Engineer: How does a small helical binder cover a site where acidic and basic side chains lie beside exposed hydrophobic ones? The target is a DNA-binding ArsR family transcriptional regulator from Pseudomonadota.

The target sequence: MQRNWDCIRAILLAIEGLGNTQSHLEASAVDGYDSETVSYHIRMLIEAGLVEGKCIQGISGPVICHASRLTWEGHEFLDKIRSNSVWNKVKGIAREKGLSMSFDVIKMAAVHVISSLLG

The starting minibinder, 69 residues long: HPPARLTRDERREHLRAMTDFAGSIIDLQEETRRRHGDGDEEAQARLAREIERRQRAFKAEYADELAAL

Backbone model:
């Protein structure tokens, strides 16, 4: 399954938006993406240290993941790309420079965008 | 990595303020380009001055925090 960075951003926003009565984000609760796609990205985010959660793999079934919260690194990453305008610029820079999207490329591009707009 | 002068919470708050500001400037720059394309030089000039004013004020407040990114 290919990485979808818009899906990753949507998952991070959804986890941040959990209310007091919600213990976790269900993979089916992210609009625009099926639960298999969301579970794939939640697992990747857990492995990257941005999200806390659990993944359950059945012997013959798909991996099902739930997210419980953002880590400190997850919060900081999301804060860099929370603005749609900044996020669109970040994607544009990566495309323009022929860079593969990664957490590091996104962080560096976001800092560049933010810095350039302050003068 | 540079030493943090702020708590983790304070650093997050400042990063969020810088990102929100950057987003607002991008929006104004897009509006400025639209007004230029429409030939509305007066609106373009007004928006350009507003962008410069906001950038100057924000930079005075947050320059040290940005350098620590």
């Amino acid at each position: 399954m290919q990485r979808n960075w818009d899906c990753i951003r949507a998952i991070l926003l959804a986890i941040e938006g959990l209310g007091n009565t919600q213990s976790h984000l269900e993979a089916s609760a992210v609009d625009g993406y099926d639960s298999e796609t969301v579970s794939y990205h939640i697992r990747m985010l857990i492995e990257a240290g941005l999200v806390e959660g659990k993944c359950i793999q059945g012997i013959s079934g798909p991996v099902i993941c739930h997210a419980s919260r953002l880590t400190w690194e997850g919060h900081e990453f999301l804060d860099k790309i929370r603005s749609n305008s900044v996020w669109n610029k970040v994607k544009g820079i990566a495309r323009e420079k022929g860079l593969s999207m990664s957490f590091d490329v996104i962080k560096m591009a976001a800092v560049h965008v933010i810095s350039s707009l302050l003068g | 990595h540079p030493p943090a002068r702020l708590t983790r919470d304070e650093r997050r708050e400042h990063l969020r303020a810088m990102t929100d500001f950057a987003g607002s400037i991008i929006d104004l720059q897009e509006e400025t380009r639209r007004r230029h394309g429409d030939g509305d030089e007066e609106a373009q000039a007004r928006l350009a001055r507003e962008i410069e004013r906001r950038q100057r004020a924000f930079k005075a407040e947050y320059a040290d925090e940005l350098a620590a990114l």

Analyst: All structures and outcomes here are computed, not measured. Along the binder's first helix, arginines meet the target's Glu16, Glu76 and Asp79, while Phe21, Ala22, Ile25 and Ile26 cover a patch including the target's Val86, Ile114, Leu117 and Leu118. The second helix reaches the target's C-terminal end. Each round is compared with the parent, the best design so far.

Engineer: What happens with isoleucine in place of Ala22, on the binder's first helix?

Analyst: It is less likely to bind, by the model. Alanine rests against the target's Ile114 and Leu117, whereas the variant cannot be placed reliably. The surroundings are hydrophobic, but probably too tight for a branched side chain. Alanine stays.

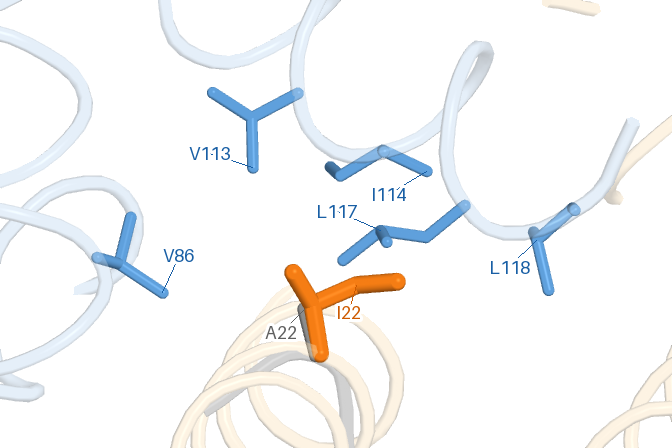
Isoleucine (orange) in place of Ala22 (gray), with target Ile114 and Leu117 (blue). The close-ups each come from a single predicted structure, whose polar contacts are dashed; only those that persist from model to model count as bonds in the text.

Engineer: And threonine in place of Lys59, on the second helix?

Analyst: The prediction is about level, so the parent stands. Lysine only grazes the target's Leu118 and Gly119. Threonine hydrogen-bonds to that leucine's backbone, which may merely replace a bond to water.

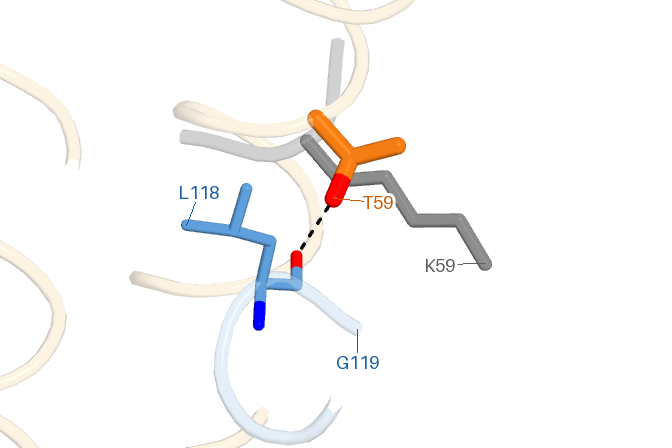
Threonine in place of Lys59, with target Leu118 and Gly119.

Engineer: What about methionine in place of Ile26, on the first helix?

Analyst: The calculation disfavors it. Isoleucine nestles among the target's Ser85, Val86, Lys89 and Leu117; with methionine, no dependable complex emerges. Both are hydrophobic, so shape seems to matter, and isoleucine remains.

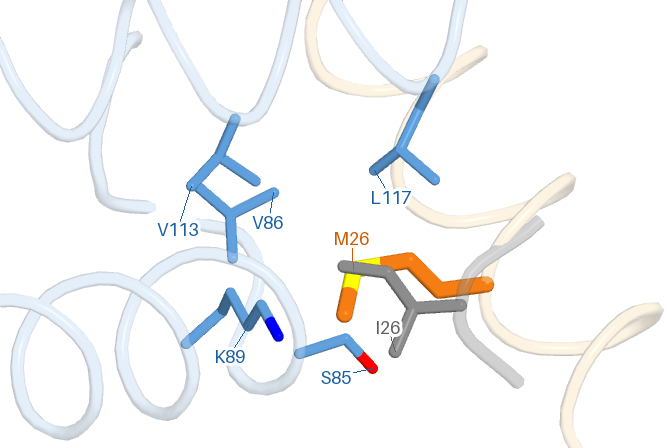
Methionine in place of Ile26, with target Ser85, Val86, Lys89 and Leu117.

Engineer: One turn back, how does asparagine in place of Gly23 fare?

Analyst: It comes out behind in the prediction and is dropped. Glycine skims the target's Ser83, Ser85 and Val86, and the variant's position is uncertain. Having no side chain may let the helix approach closely here.

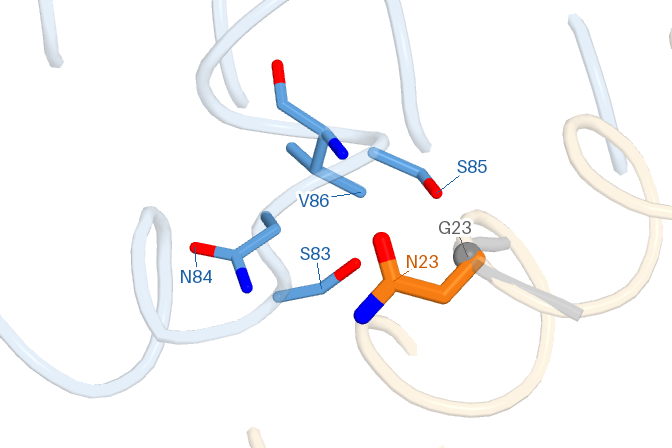
Asparagine in place of Gly23, overlaid on the parent's pose, with target Ser83, Ser85 and Val86.

Engineer: Take three first-helix substitutions: isoleucine in place of Arg8, aspartate in place of Thr19 and leucine in place of Ile25.

Analyst: The set is disfavored by the calculation, and the parent stays. There, Arg8 leans on target Trp72, Ile25 touches target Leu117, and Thr19 hydrogen-bonds to the backbone of target Asp79. The variant has no reliable placement. Aspartate near another acid could be repelled, but its effect is not isolated.

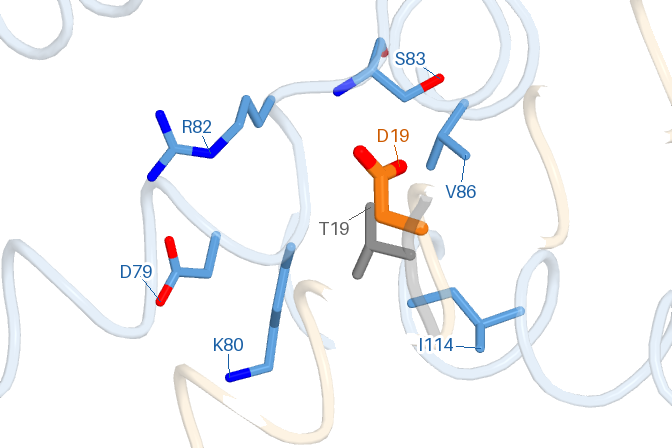
Aspartate in place of Thr19, overlaid on the parent's pose, with target Asp79 and Lys80.

Engineer: What does serine in place of Thr19 do alone?

Analyst: It roughly ties in the calculation and is not kept. Serine retains the bond to target Asp79 and the contact with target Lys80, adds a bond to that lysine's backbone, and touches target Ile114. Extra contacts need not improve predicted binding.

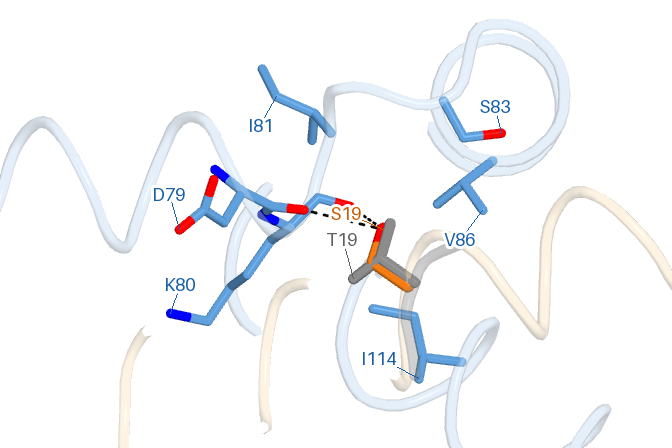
Serine in place of Thr19, with target Asp79, Lys80 and Ile114.

Engineer: Next door, what about arginine in place of Met18?

Analyst: This design is more likely to bind, by the model, and becomes the parent. Methionine hardly reaches target Ile114, while arginine lies against target Leu118. Its long stem may supply hydrophobic contact while its charged tip stays hydrated. Elsewhere, binder Lys59 gains contact with target Gly119, binder Arg11 loses its salt bridge to target Glu76, and binder Leu66 leaves target Leu118.

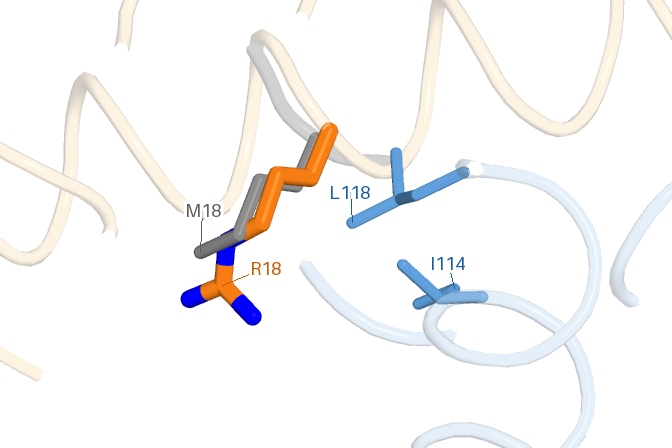
Arginine in place of Met18, with target Ile114 and Leu118.

Engineer: Now alanine in place of Arg16 on the first helix, with threonine in place of both Gln55 and Leu66 on the second?

Analyst: That falls behind in the prediction and is set aside, with no trustworthy pose. Alanine cannot reproduce Arg16's salt bridge to target Glu16, and threonine may be too short for Gln55's bond to the backbone of target Leu117. Either could matter; binder Leu66 has no steady contact to lose.

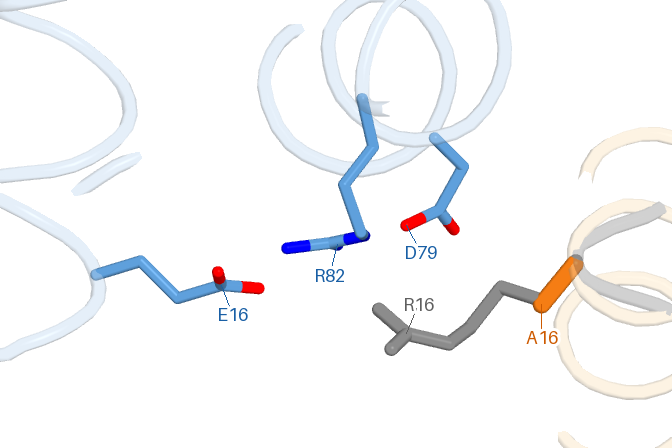
Alanine in place of Arg16, with target Glu16, Asp79 and Arg82.

Engineer: How about aspartate in place of Arg16, methionine in place of Thr19 and tyrosine in place of Gly23?

Analyst: The calculation strongly disfavors them, so the parent holds. The new contacts are unresolved. Aspartate would face target Glu16 with a like charge, methionine lacks threonine's hydroxyl, and tyrosine could crowd the target around Ser83. Their separate effects are unknown.

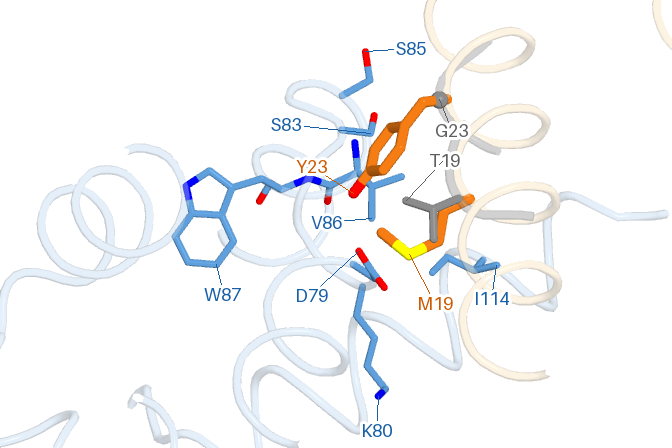
Methionine in place of Thr19 and tyrosine in place of Gly23, overlaid on the parent's pose, with target Asp79, Ser83 and Val86.

Engineer: And tyrosine in place of Arg8, glutamine in place of Arg12 and valine in place of Ile26?

Analyst: By the model, this is far less likely to bind, and nothing carries forward. No convincing complex appears. The parent's Arg12 forms salt bridges to the target's Glu16 and Asp79 and a hydrogen bond to its His75. Neutral glutamine cannot pair those charges, though the changes beside target Trp72 and Val86 may also contribute.

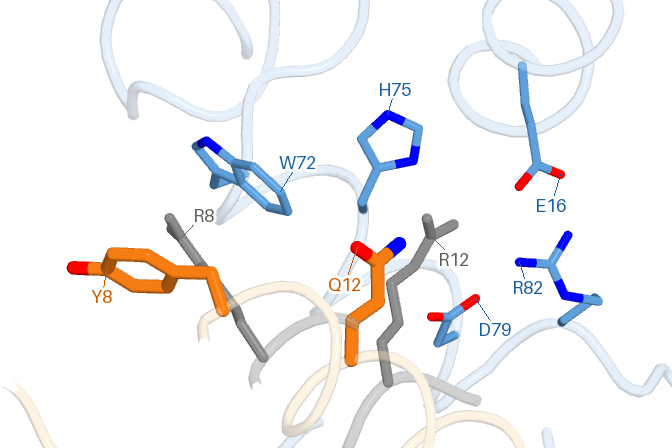
Glutamine in place of Arg12 and tyrosine in place of Arg8, with target Glu16, Trp72, His75 and Asp79.

Engineer: What of lysine in place of Arg12, glutamate in place of Arg16 and aspartate in place of Ala22?

Analyst: They come out far behind in the prediction and are discarded. With the pose uncertain, I can only infer why. Lysine keeps its position positive, but glutamate reverses the charge facing target Glu16, and aspartate would bury a charge against target Ile114 and Leu117.

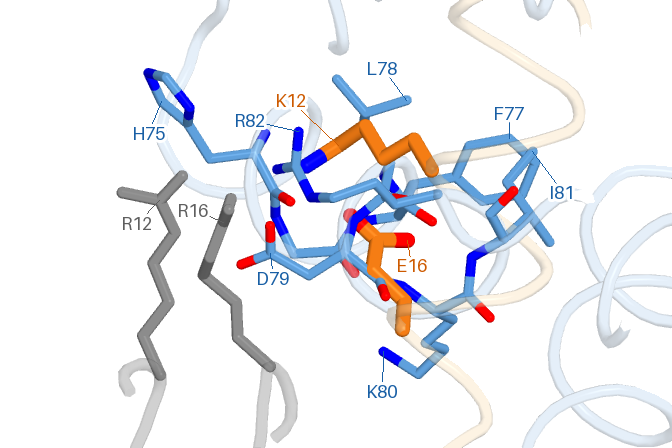
Lysine in place of Arg12 and glutamate in place of Arg16, overlaid on the parent's pose, with target His75, Asp79 and Arg82.

Engineer: Consider glutamate in place of Asp9, valine in place of Leu15 and serine in place of Thr19, all on the first helix.

Analyst: The model sees little difference, leaving the parent unchanged. Glutamate rests on target Trp72, which aspartate only brushes. Valine preserves leucine's contacts with target Asp79 and Lys80, and serine again bonds to their backbones. Binder Arg12 also gains contact with target Glu76. Each substitution conserves its chemical character, which may explain the tolerance.

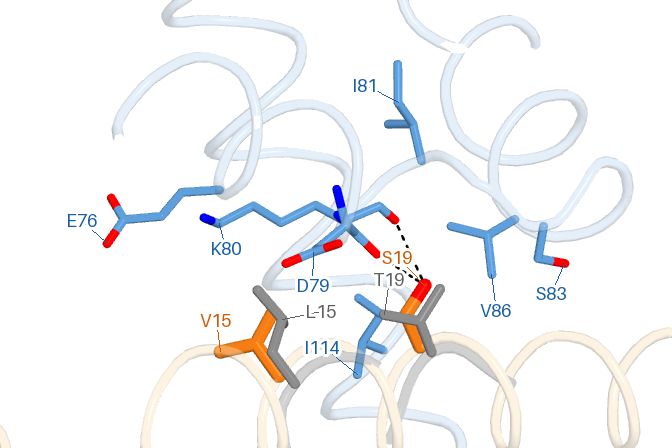
Serine in place of Thr19 and valine in place of Leu15, with target Asp79, Lys80 and Ile114.

Engineer: On the second helix, what follows from arginine in place of Gln55?

Analyst: It is favored by the calculation and joins the parent. Both residues hydrogen-bond to the backbone of target Leu117 and touch target Leu118 and Gly119, so these contacts do not explain the gain. A positive charge might suit the end of the target's helix. Meanwhile, binder Arg33 no longer sits near the like-charged target Lys89, and binder Lys59 stops resting on target Gly119.

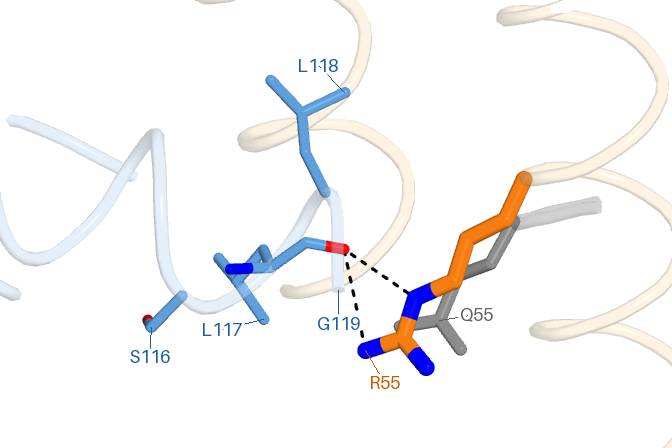
Arginine in place of Gln55, with target Leu117, Leu118 and Gly119.

Engineer: What about histidine in place of Arg12, threonine in place of Arg16 and asparagine in place of Ala22?

Analyst: Binding is much less likely, by the model, so the parent is retained. The variant finds no dependable position. Mostly neutral residues replace arginines that both pair with target Asp79 in this parent, and a larger, polar group replaces alanine beside target Ile114. Any of these could be costly.

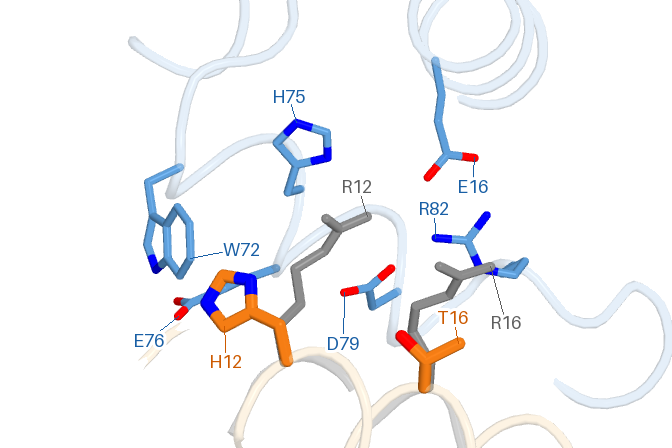
Histidine in place of Arg12 and threonine in place of Arg16, overlaid on the parent's pose, with target Glu16, His75 and Asp79.

Engineer: Farther along the first helix, lysine in place of Gln29?

Analyst: The calculation has no real preference, and glutamine stays. Either residue makes only glancing contact with target Leu117, suggesting a position at the interface's edge.

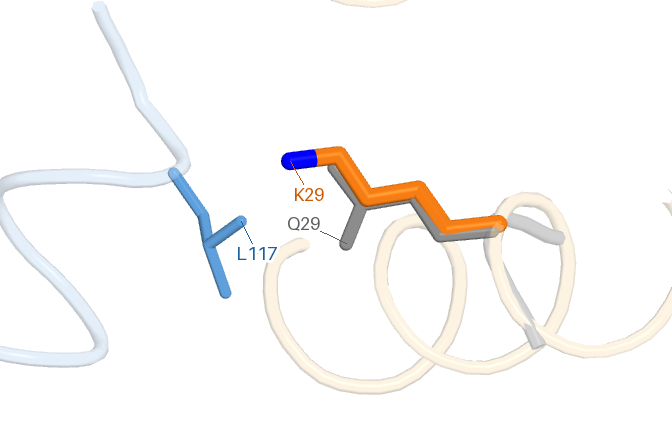
Lysine in place of Gln29, with target Leu117.

Engineer: How does serine in place of Leu15 compare?

Analyst: It is strongly disfavored by the calculation, so leucine remains. Leucine lies against target Asp79 and Lys80, which serine scarcely reaches. Charged residues have carbon stems, and covering them seems important, consistent with valine being tolerated earlier. Other contacts shift too: binder Arg18 moves from target Leu118 to Ile114, binder Ala22 loses target Leu117, and binder Arg33 again approaches target Lys89.

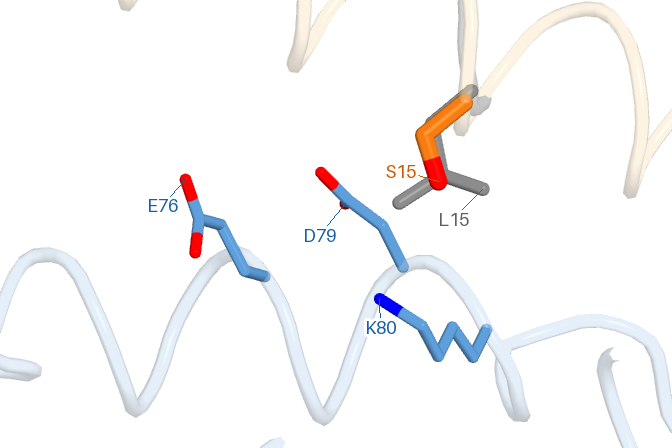
Serine in place of Leu15, with target Glu76, Asp79 and Lys80.

Engineer: And phenylalanine in place of His14 and valine in place of Thr19 on the first helix, with aspartate in place of Gln44 on the second?

Analyst: Together they come out ahead in the prediction, and all are kept. Valine gives up threonine's backbone bond to target Asp79, retains contact with target Ile114 and adds target Lys80. A nonpolar group of similar size may fit well there. Binder positions 14 and 44 have no steady target contact before or after, but could affect the binder's own fold, so valine cannot take sole credit.

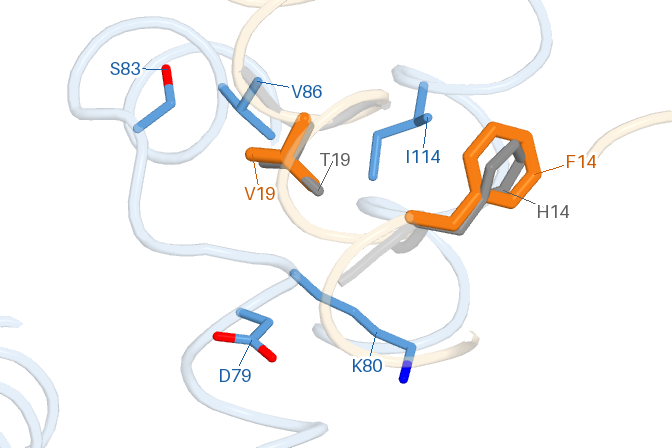
Valine in place of Thr19 and phenylalanine in place of His14, with target Asp79, Lys80 and Ile114.

Engineer: Which design is best overall?

Analyst: That one, carrying Phe14, Arg18, Val19, Asp44 and Arg55. It comes out far ahead of the start in the prediction, with a confidently modelled interface.

Its sequence: HPPARLTRDERREFLRARVDFAGSIIDLQEETRRRHGDGDEEADARLAREIERRRRAFKAEYADELAAL

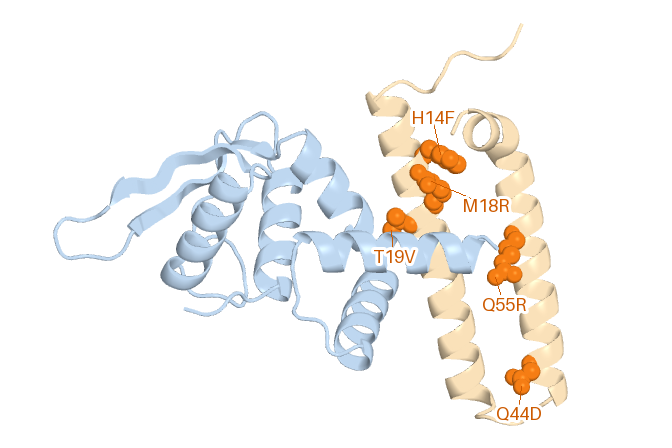
The whole final complex, with the target pale blue, the binder pale orange and side chains that differ from the start as orange spheres.

Engineer: So what does this target want from a binder?

Analyst: The predictions favor a helix that matches the charged patch and then the hydrophobic one. Binder Arg12 and Arg16 pair with target Glu16 and Asp79 despite the nearby target Arg82, although those binder arginines are only ever changed in combinations. Binder position 15 calls for a nonpolar side chain over target Asp79 and Lys80. Position 19 accepts small, uncharged ones, with valine in the best design.

Farther along, the predictions favor keeping binder Ala22 and Gly23 small and Ile26 branched, while Phe21 and Ile25 cover target Leu118 and Leu117. Arginines at binder positions 18 and 55, both against target Leu118, each improve predicted binding.

The model argues against bulk at positions 22 and 23, methionine at 26, a small polar residue at 15, and combinations that remove or reverse the charge at 12 and 16. An added hydrogen bond alone is no reason to expect tighter binding.